Antibody edits against a DUF1858 domain-containing protein

The site on this Bacillota DUF1858 domain-containing protein posed a mixed chemical problem: its helices and loops present hydrophobic side chains, which favor burial, among charged ones, which need water or a polar partner. All structures and outcomes here came from computational prediction and may not describe real binding.

Target sequence: MSKVLKLNESILELVTRHPEAVDIMAGLGFHDITKPGMLQTAGRFMTLSKGMKLKRIELETVRLAFEQHGFGIIE

Starting antibody Fv: VH: QVQLVQSGAEVKKPGESLKISCKGSGYTVTRYSIGWVRQKPGKGLEWVGIIDPPNSQSRYSPSFQGLVTFSADKSSSTAYLQWSSLQASDTAIYYCARLGLASNPRMRDVWGQGTTVTVSS VL: QSVLTQPPSASGTPGQRVTISCSGGSSNIGDGIVNWYQQLPATAPKLLIYNDNKRLSGVSDRFSGSKSGTSASLAISGLQSVDEADYFCAALDLRSFHLLFGGGTKLTVL

Structure prediction before any mutation:
């Protein structure tokens, strides 16, 4: 398993290791991370697990999207 | 080694314009946004906003919207903060910062030394 | 406008443990990450703690962060005179997506 999604890392950490995660997250409804400077602000202060709760996105929806791009998931 | 070097101290009168600089070195392409932080004398830190040099787009804190302008010059790796009309309440130290990734030494936050701006009649 | 509230000052004697609180709300600390900064006199702020409780590499293990609900704490154990500084919590305002800083706590080592 070469790509790992850790749900309690910051979004900035995730995107820095795996830049393709930006488009995956945008497709799941996390559109704000594409706005100017948002990764360096919101991305530093938000995790995917907290963002999922805030936006009411189910873990299974997130898992399916990331697994289609070769990620394994660690909760 | 990544560094941010800010322009020198400024003494101005109300109504004057000002542009201060924040020059980065140790990288050839700006991949990180540059944030600006104000600290009034004896007070805490205030977020001014952020500019994303690759696309030259800016986001200003609501308190500063319309009061300051950010710009950047990618060829010189320099970001700028400017006022068209200074007020006495703008008296402060202004820091620029490249906000990066704490877990990676090459991508850690880098702060400029600050530029002291004094606005007095 | 969201406010992060810190006590304006704290003190301790060498060797003691001191804590600095940071109170906010659900729309910043509660639903987000808290970072902590140290500012030594006449210098730029320095990141100490990120992602609530993770120490930056090179930061002494005497520093620790914690978060519960809408409040966060920075603890300094084995207090030393070199710890005299201003300490700021930072969080995101989830309504505007801009950074918030606490008002700062001046730590004095007696």
């Amino acid at each position: 398993m070469s790509k790992v999604l850790k749900l309690n890392e910051s979004i900035l950490e995730l995107v820095t290791r795996h830049p393709e995660a930006v488009d995956i997250m945008a497709g799941l409804g996390f559109h704000d991370i594409t706005k100017p400077g948002m990764l360096q602000t919101a991305g530093r202060f938000m995790t995917l697990s907290k963002g999922m709760k805030l936006k009411r996105i189910e873990l299974e929806t997130v898992r399916l999207a990331f697994e289609q791009h070769g990620f394994g998931i660690i909760e | 080694q990544v560094q941010l070097v800010q322009s020198g101290a400024e003494v101005k009168k109300p109504g004057e314009s000002l542009k201060i600089s924040c020059k980065g070195s140790g990288y050839t392409v700006t991949r990180y946004s540059i944030g600006w932080v104000r600290q009034k004398p004896g007070k805490g830190l205030e977020w001014v906003g952020i500019i994303d040099p690759p696309n030259s787009q800016s986001r200003y804190s609501p308190s500063f919207q319309g009061l300051v302008t950010f710009s950047a010059d990618k060829s010189s790796s320099t970001a700028y903060l400017q006022w068209s009309s200074l007020q006495a309440s703008d008296t402060a130290i202004y820091y620029c910062a490249r906000l990066g990734l704490a877990s990676n030494p090459r991508m850690r936050d880098v702060w400029g030394q600050g530029t002291t701006v004094t606005v007095s009649s | 406008q969201s406010v992060l509230t810190q006590p304006p000052s704290a003190s301790g004697t060498p060797g003691q443990r001191v804590t600095i609180s940071c109170s906010g709300g659900s729309s910043n600390i509660g639903d987000g990450i808290v970072n902590w900064y140290q500012q030594l006199p006449a210098t730029a702020p320095k990141l100490l703690i990120y992602n609530d409780n993770k120490r930056l590499s090179g930061v002494s293990d005497r520093f620790s962060g914690s978060k519960s609900g809408t409040s966060a704490s920075l603890a300094i154990s084995g207090l030393q005179s070199v710890d005299e500084a201003d300490y700021f919590c930072a969080a995101l305002d989830l309504r505007s997506f801009h950074l918030l800083f606490g008002g700062g706590t001046k730590l004095t080592v007696l």

Numbering is sequential along each chain. Antibody residues are marked VH or VL, and unmarked residues belong to the target. Each mutant was made from the incumbent, the best design at that point.

(1) The edits were VH I50Q, R59V, S103R and D109E. The original residues had respectively touched G37, engaged P36, M38 and T41, hydrogen-bonded to E13, and formed a salt bridge with R44. The predicted effect on affinity was detrimental. No reliable binding pose emerged, leaving the cause unresolved.

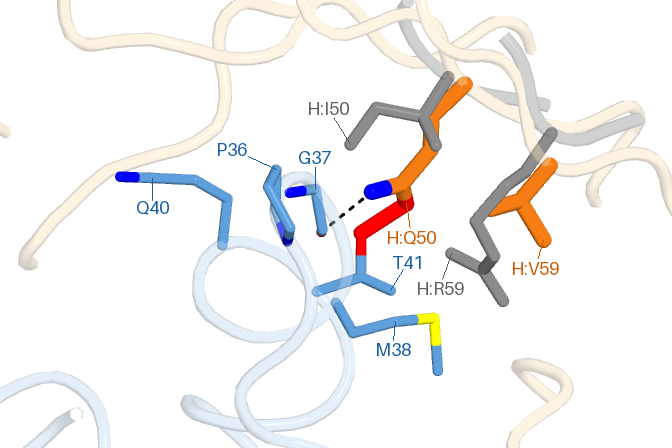
VH I50Q and R59V near target P36, G37 and T41, with old side chains gray, new ones orange and target residues blue. The close-ups each come from a single predicted structure, whose polar contacts are dashed; some don't hold up in repeat predictions, and the text doesn't count them.

(2) VL I33V and L99I were combined. VL I33, in CDR-L1, had met S10, F45, M46 and T47, and VL L99, in CDR-L3, had met T41 and F45. Per the model, the pair probably left affinity unchanged, and the incumbent stayed. Valine reached K50 instead of S10, M46 and T47, but the backbone hydrogen bond to F45 survived, as did the VL 99 contacts, perhaps explaining the tolerance.

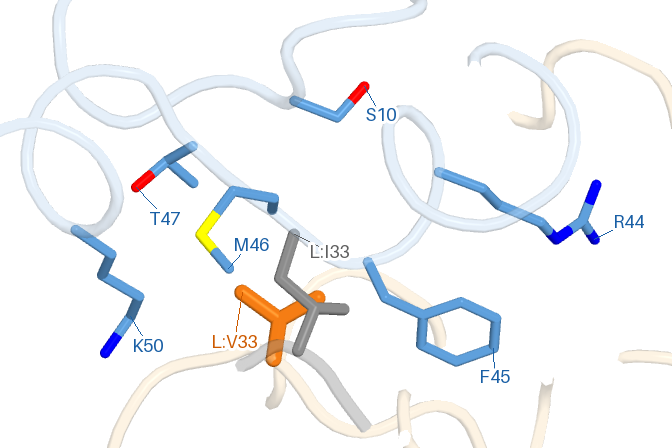
VL I33V near target F45 and K50.

(3) VL I33L altered the same F45 neighbor, while VL L94T replaced a leucine resting on M46. This mutant was the stronger predicted binder and became the incumbent. VL L33 kept S10, F45 and T47, and VL T94 only grazed M46 and L54. VL N51 lost its bond to the N8 backbone, but VL K67 no longer lay near K50, possibly relieving repulsion between like charges.

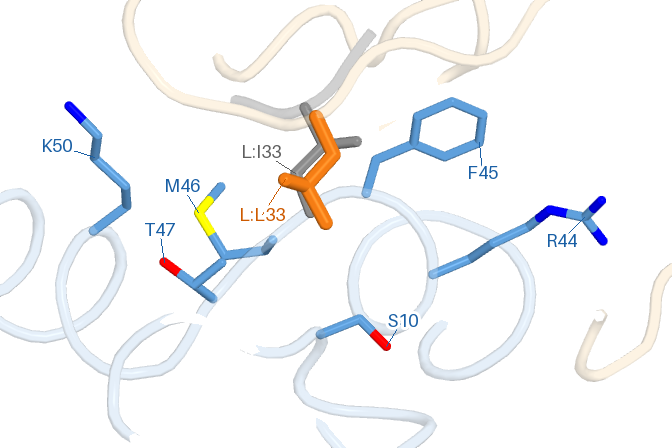
VL I33L near target S10, F45 and T47.

(4) VH I50N replaced the CDR-H2 isoleucine against G37, and VL L33M the leucine beside F45. Modelled binding underperformed the incumbent. Asparagine met T41 instead, while methionine kept leucine's contacts and added M46. Burying a polar amide or ordering a flexible methionine may have been costly.

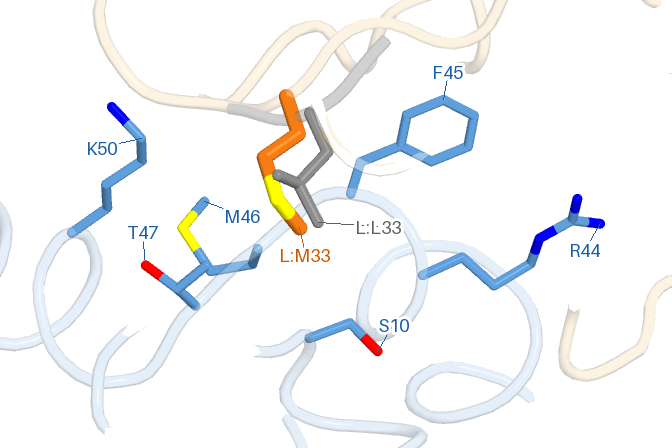
VL L33M near target F45, M46 and T47.

(5) VH L99D and L101M changed CDR-H3, where the first leucine had brushed Q40 and R44 and the second had covered L12, E13 and T16. The expected effect on affinity was strongly detrimental. The complex could not be placed with confidence, so any benefit from an acid near R44 remained unsupported.

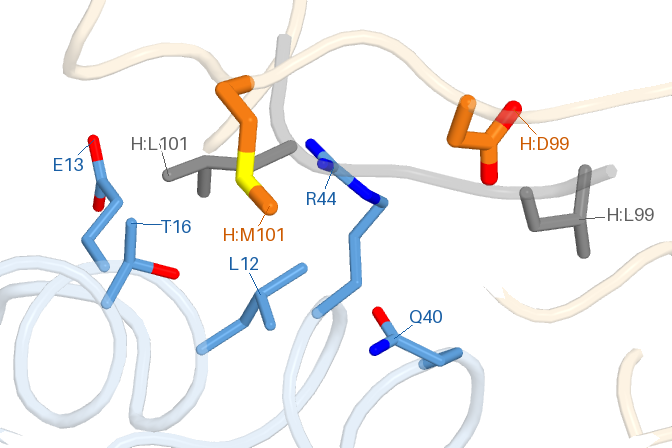
VH L99D and L101M near target L12, E13, Q40 and R44.

(6) VH L99N revisited that position, alongside VL L92M, where leucine had contacted T41, A42 and F45. The model indicated that the pair probably lowered affinity sharply. Asparagine touched R44 and methionine kept leucine's partners, but VL A90 lost F45 and VL L99 lost T41. Looser CDR-L3 packing, or polarity at VH 99, may have been responsible.

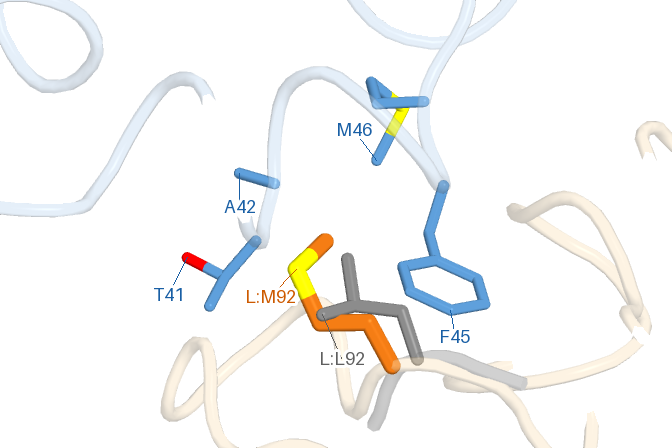
VL L92M near target T41, A42 and F45.

(7) VH L101F enlarged the residue over L12, E13 and T16, while VL L99G removed the side chain against T41 and F45. This mutant was predicted to be a much weaker binder than the incumbent. Phenylalanine retained leucine's partners, whereas glycine made no lasting contact, suggesting a cavity beside F45.

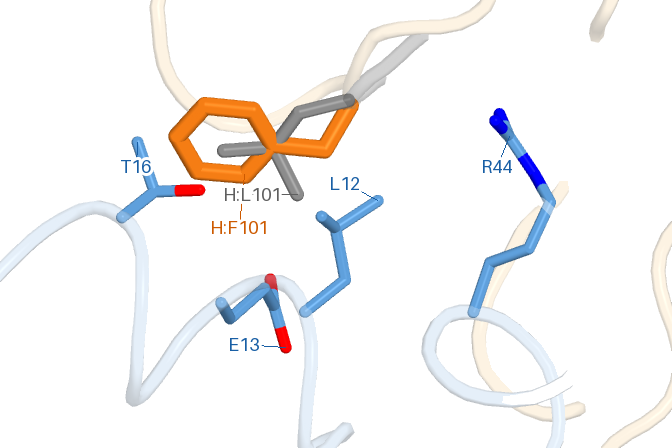
VH L101F near target L12, E13 and T16.

(8) VH R59P replaced the arginine that lay along P36 and M38 and hydrogen-bonded to T41; VL A91I enlarged a residue grazing F45. Computed binding fell far short of the incumbent's. No dependable pose resulted. Proline cannot supply arginine's hydrogen bonds, although crowding by isoleucine was also plausible.

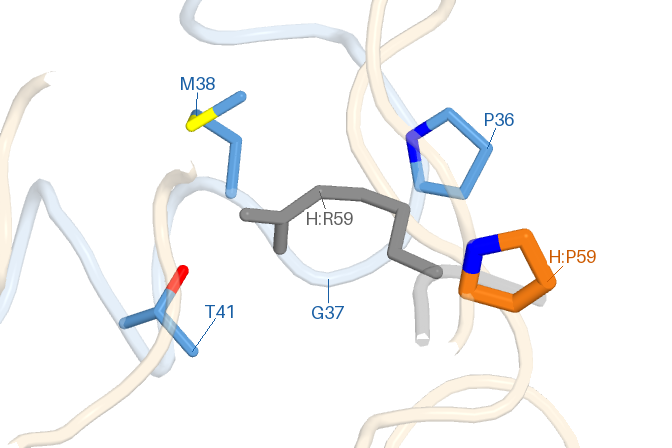
VH R59P near target P36, M38 and T41, with the mutant overlaid on the earlier design's pose.

(9) VH L101N was paired with VH A102F. The leucine had covered L12, E13 and T16, while the alanine had no stable partner. The predicted effect on affinity was beneficial, and both edits were carried forward. Asparagine retained T16, and the new ring lay against L12, E13 and R44, plausibly covering that surface better. VL K54 gained a salt bridge to E13, while VH M107 lost T16.

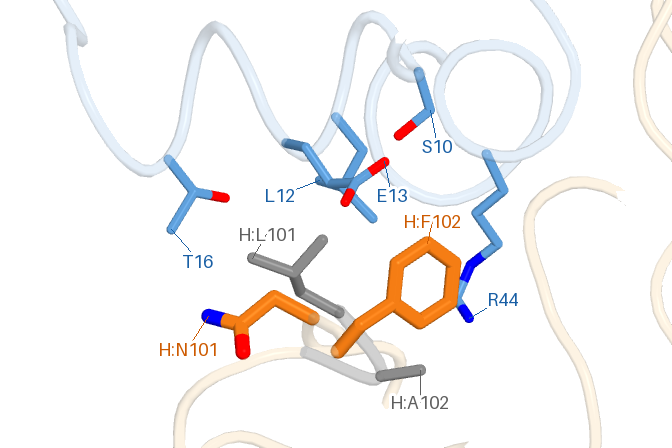
VH L101N and A102F near target L12, E13, T16 and R44.

(10) VH D52Q accompanied VL G32T, H98D and L99I. The old residues had respectively touched P36, brushed F45, made no steady contact, and met T41 and F45. Per the model, the set probably boosted affinity, and it became the incumbent. VH Q52 and VL I99 kept those partners, and VL D98 remained unengaged. VL T32 sat more fully against F45 and VL F97 gained D32; this added packing may have helped, but no edit was isolated.

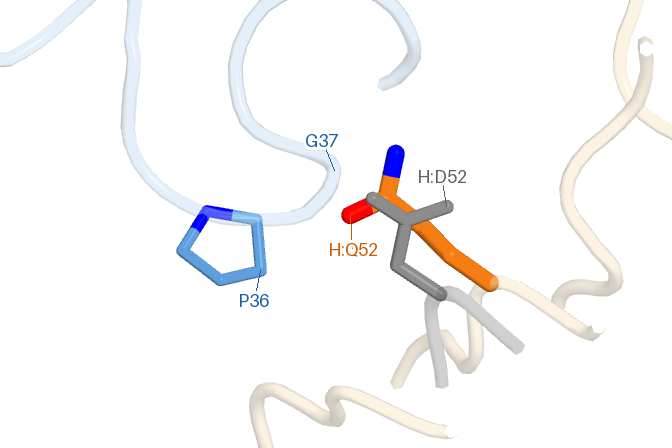
VH D52Q near target P36 and G37.

(11) VL Y50R and N51F altered a framework tyrosine resting against E13 and a CDR-L2 asparagine hydrogen-bonded to it. The mutant was the weaker predicted binder. Arginine formed a salt bridge with E13, but phenylalanine, lying against S10 and E13, could not replace the hydrogen bond. VL G30 also lost its backbone bond to K50, and VL K67 again approached that lysine; these costs may have outweighed the bridge.

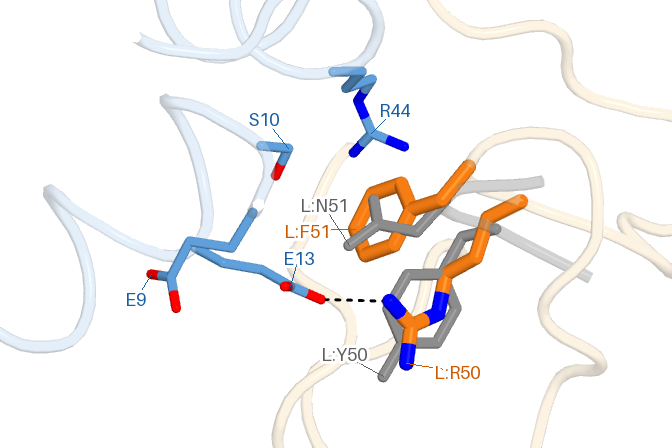
VL Y50R and N51F near target S10 and E13.

(12) VL K54L replaced the lysine bridging to E13, and VL F97Y the ring against D32 and M38. Modelled binding paralleled that of the incumbent, which was retained. Leucine had no steady partner, while tyrosine kept the ring contacts and hydrogen-bonded to D32. Either the changes offset each other or neither mattered much.

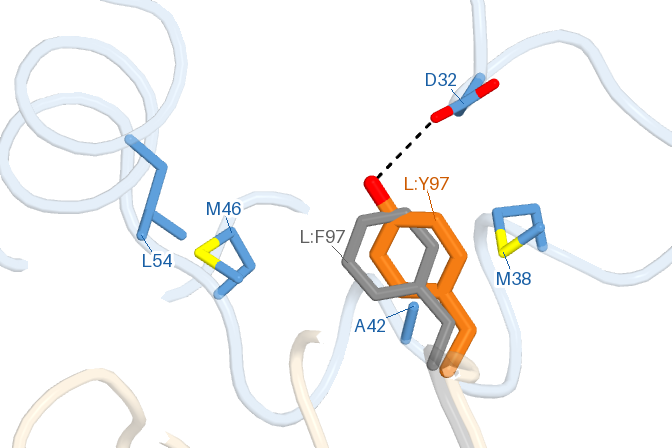
VL F97Y near target D32 and M38.

(13) VL G30R and D31E changed the glycine whose backbone bonded to K50 and the aspartate bridging to K53. No effect on affinity was expected, and neither edit was kept. Glutamate paired with both lysines, but arginine only skimmed K50 and VH F102 lost L12, possibly cancelling the gain.

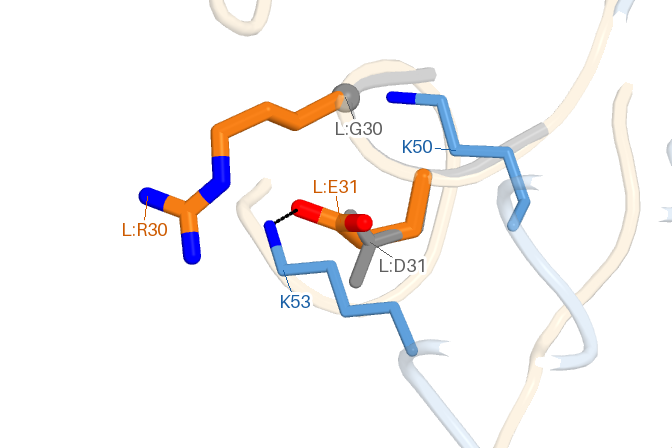
VL G30R and D31E near target K50 and K53.

(14) VH I50P replaced the isoleucine against G37 and T41, and VH F102Y added a hydroxyl to the ring over L12, E13 and R44. According to the model, the pair probably reduced affinity. Tyrosine added a hydrogen bond to the R44 backbone, but proline scarcely reached T41. VH Q57 left P36, and VH R59 lost its bonds to P36 and T41, suggesting a disturbed CDR-H2.

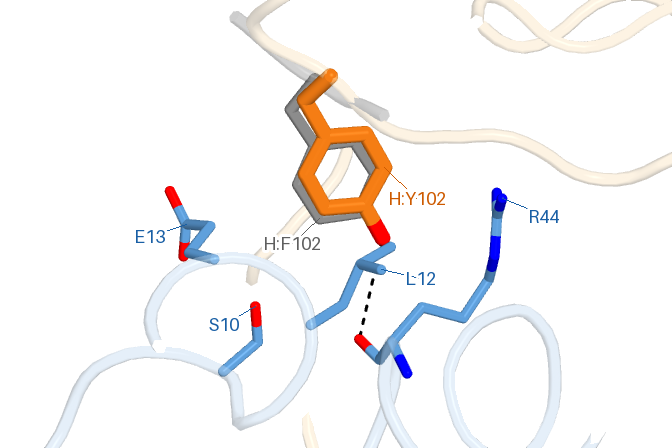
VH F102Y near target L12, E13 and R44.

(15) VH G100E was combined with VL G30W, L33Q and N51L. The glycines had made backbone bonds to R44 and K50 respectively, the leucine had met S10, F45 and T47, and the asparagine had bonded to E13. This mutant was by far the weaker predicted binder. The backbone bonds persisted, but VL Q33 traded S10 for K50, VL L51 met E9, S10 and T47, and both VL 51 and VH F102 lost E13. Poorer pairing with E13 or a polar group beside F45 may have contributed.

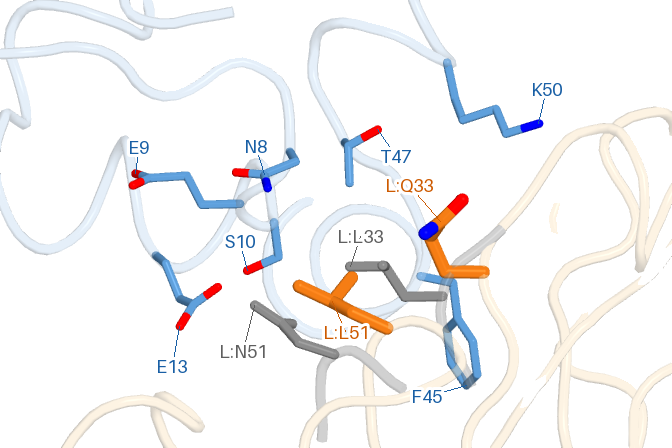
VL L33Q and N51L near target S10, E13 and F45.

(16) VL T32R and F97H replaced the threonine against F45 and the ring against D32 and M38. Computed binding greatly underperformed the incumbent. Arginine met F45 and M46, while histidine kept M38, lost D32 and made a backbone hydrogen bond to T41. Contacts with T41, K50 and L54 disappeared elsewhere, perhaps because the bulky, charged arginine fitted poorly.

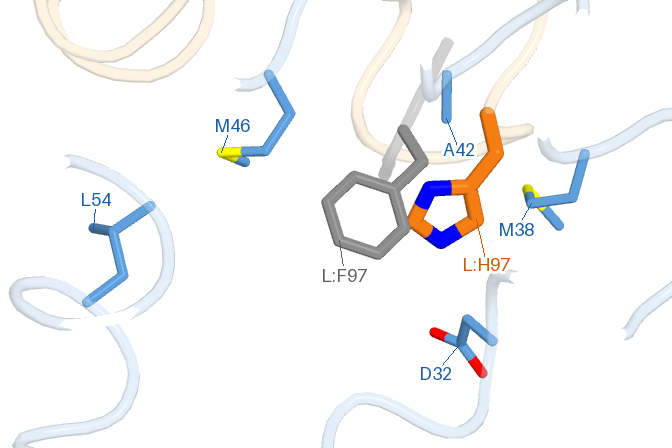
VL F97H near target D32 and M38.

(17) VL N51S shortened the hydrogen-bond partner of E13, and VL F97K replaced the ring against D32 and M38. No effect on affinity was predicted, so the incumbent stood. Serine preserved the E13 bond, and lysine formed a salt bridge with D32 that may have compensated for losing M38.

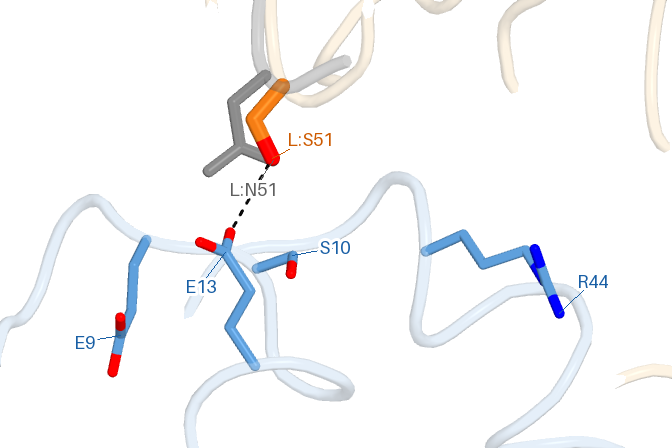
VL N51S near target E13.

The best design overall was mutant 10, which carried VH D52Q, L101N and A102F with VL G32T, I33L, L94T, H98D and L99I. It had a confidently modelled interface and was predicted to bind far better than the start.

Final sequence: VH: QVQLVQSGAEVKKPGESLKISCKGSGYTVTRYSIGWVRQKPGKGLEWVGIIQPPNSQSRYSPSFQGLVTFSADKSSSTAYLQWSSLQASDTAIYYCARLGNFSNPRMRDVWGQGTTVTVSS VL: QSVLTQPPSASGTPGQRVTISCSGGSSNIGDTLVNWYQQLPATAPKLLIYNDNKRLSGVSDRFSGSKSGTSASLAISGLQSVDEADYFCAALDTRSFDILFGGGTKLTVL

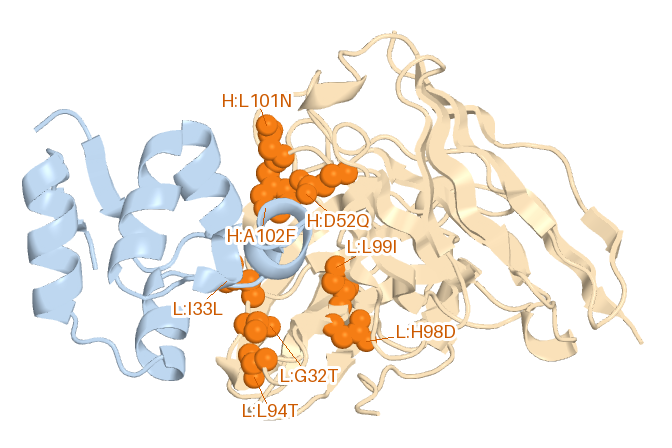
The final complex, with the target pale blue, the antibody pale orange and side chains differing from the start as orange spheres.

Because edits always came in groups, individual preferences remained inferences. The predictions favored enclosing F45 with compact, largely nonpolar side chains: threonine at VL 32, leucine at VL 33 and 92, and leucine or isoleucine at VL 99. They also favored VH F102 over L12, E13 and R44, next to VH N101, and a small hydrogen-bond donor at VL 51 for E13. The best design retained VH I50 and R59 along the stretch from P36 to T41, VH L99 near Q40, and VH G100 and D109 at R44. VL 97 tolerated phenylalanine, tyrosine or lysine facing D32.

The predictions disfavored mutants that replaced VH I50 or R59, made VH 99 polar, put glycine at VL 99 or arginine at VL 32, or placed a large hydrophobic residue at VL 51. New salt bridges did not reliably improve predicted binding when existing packing or hydrogen bonds were lost alongside them.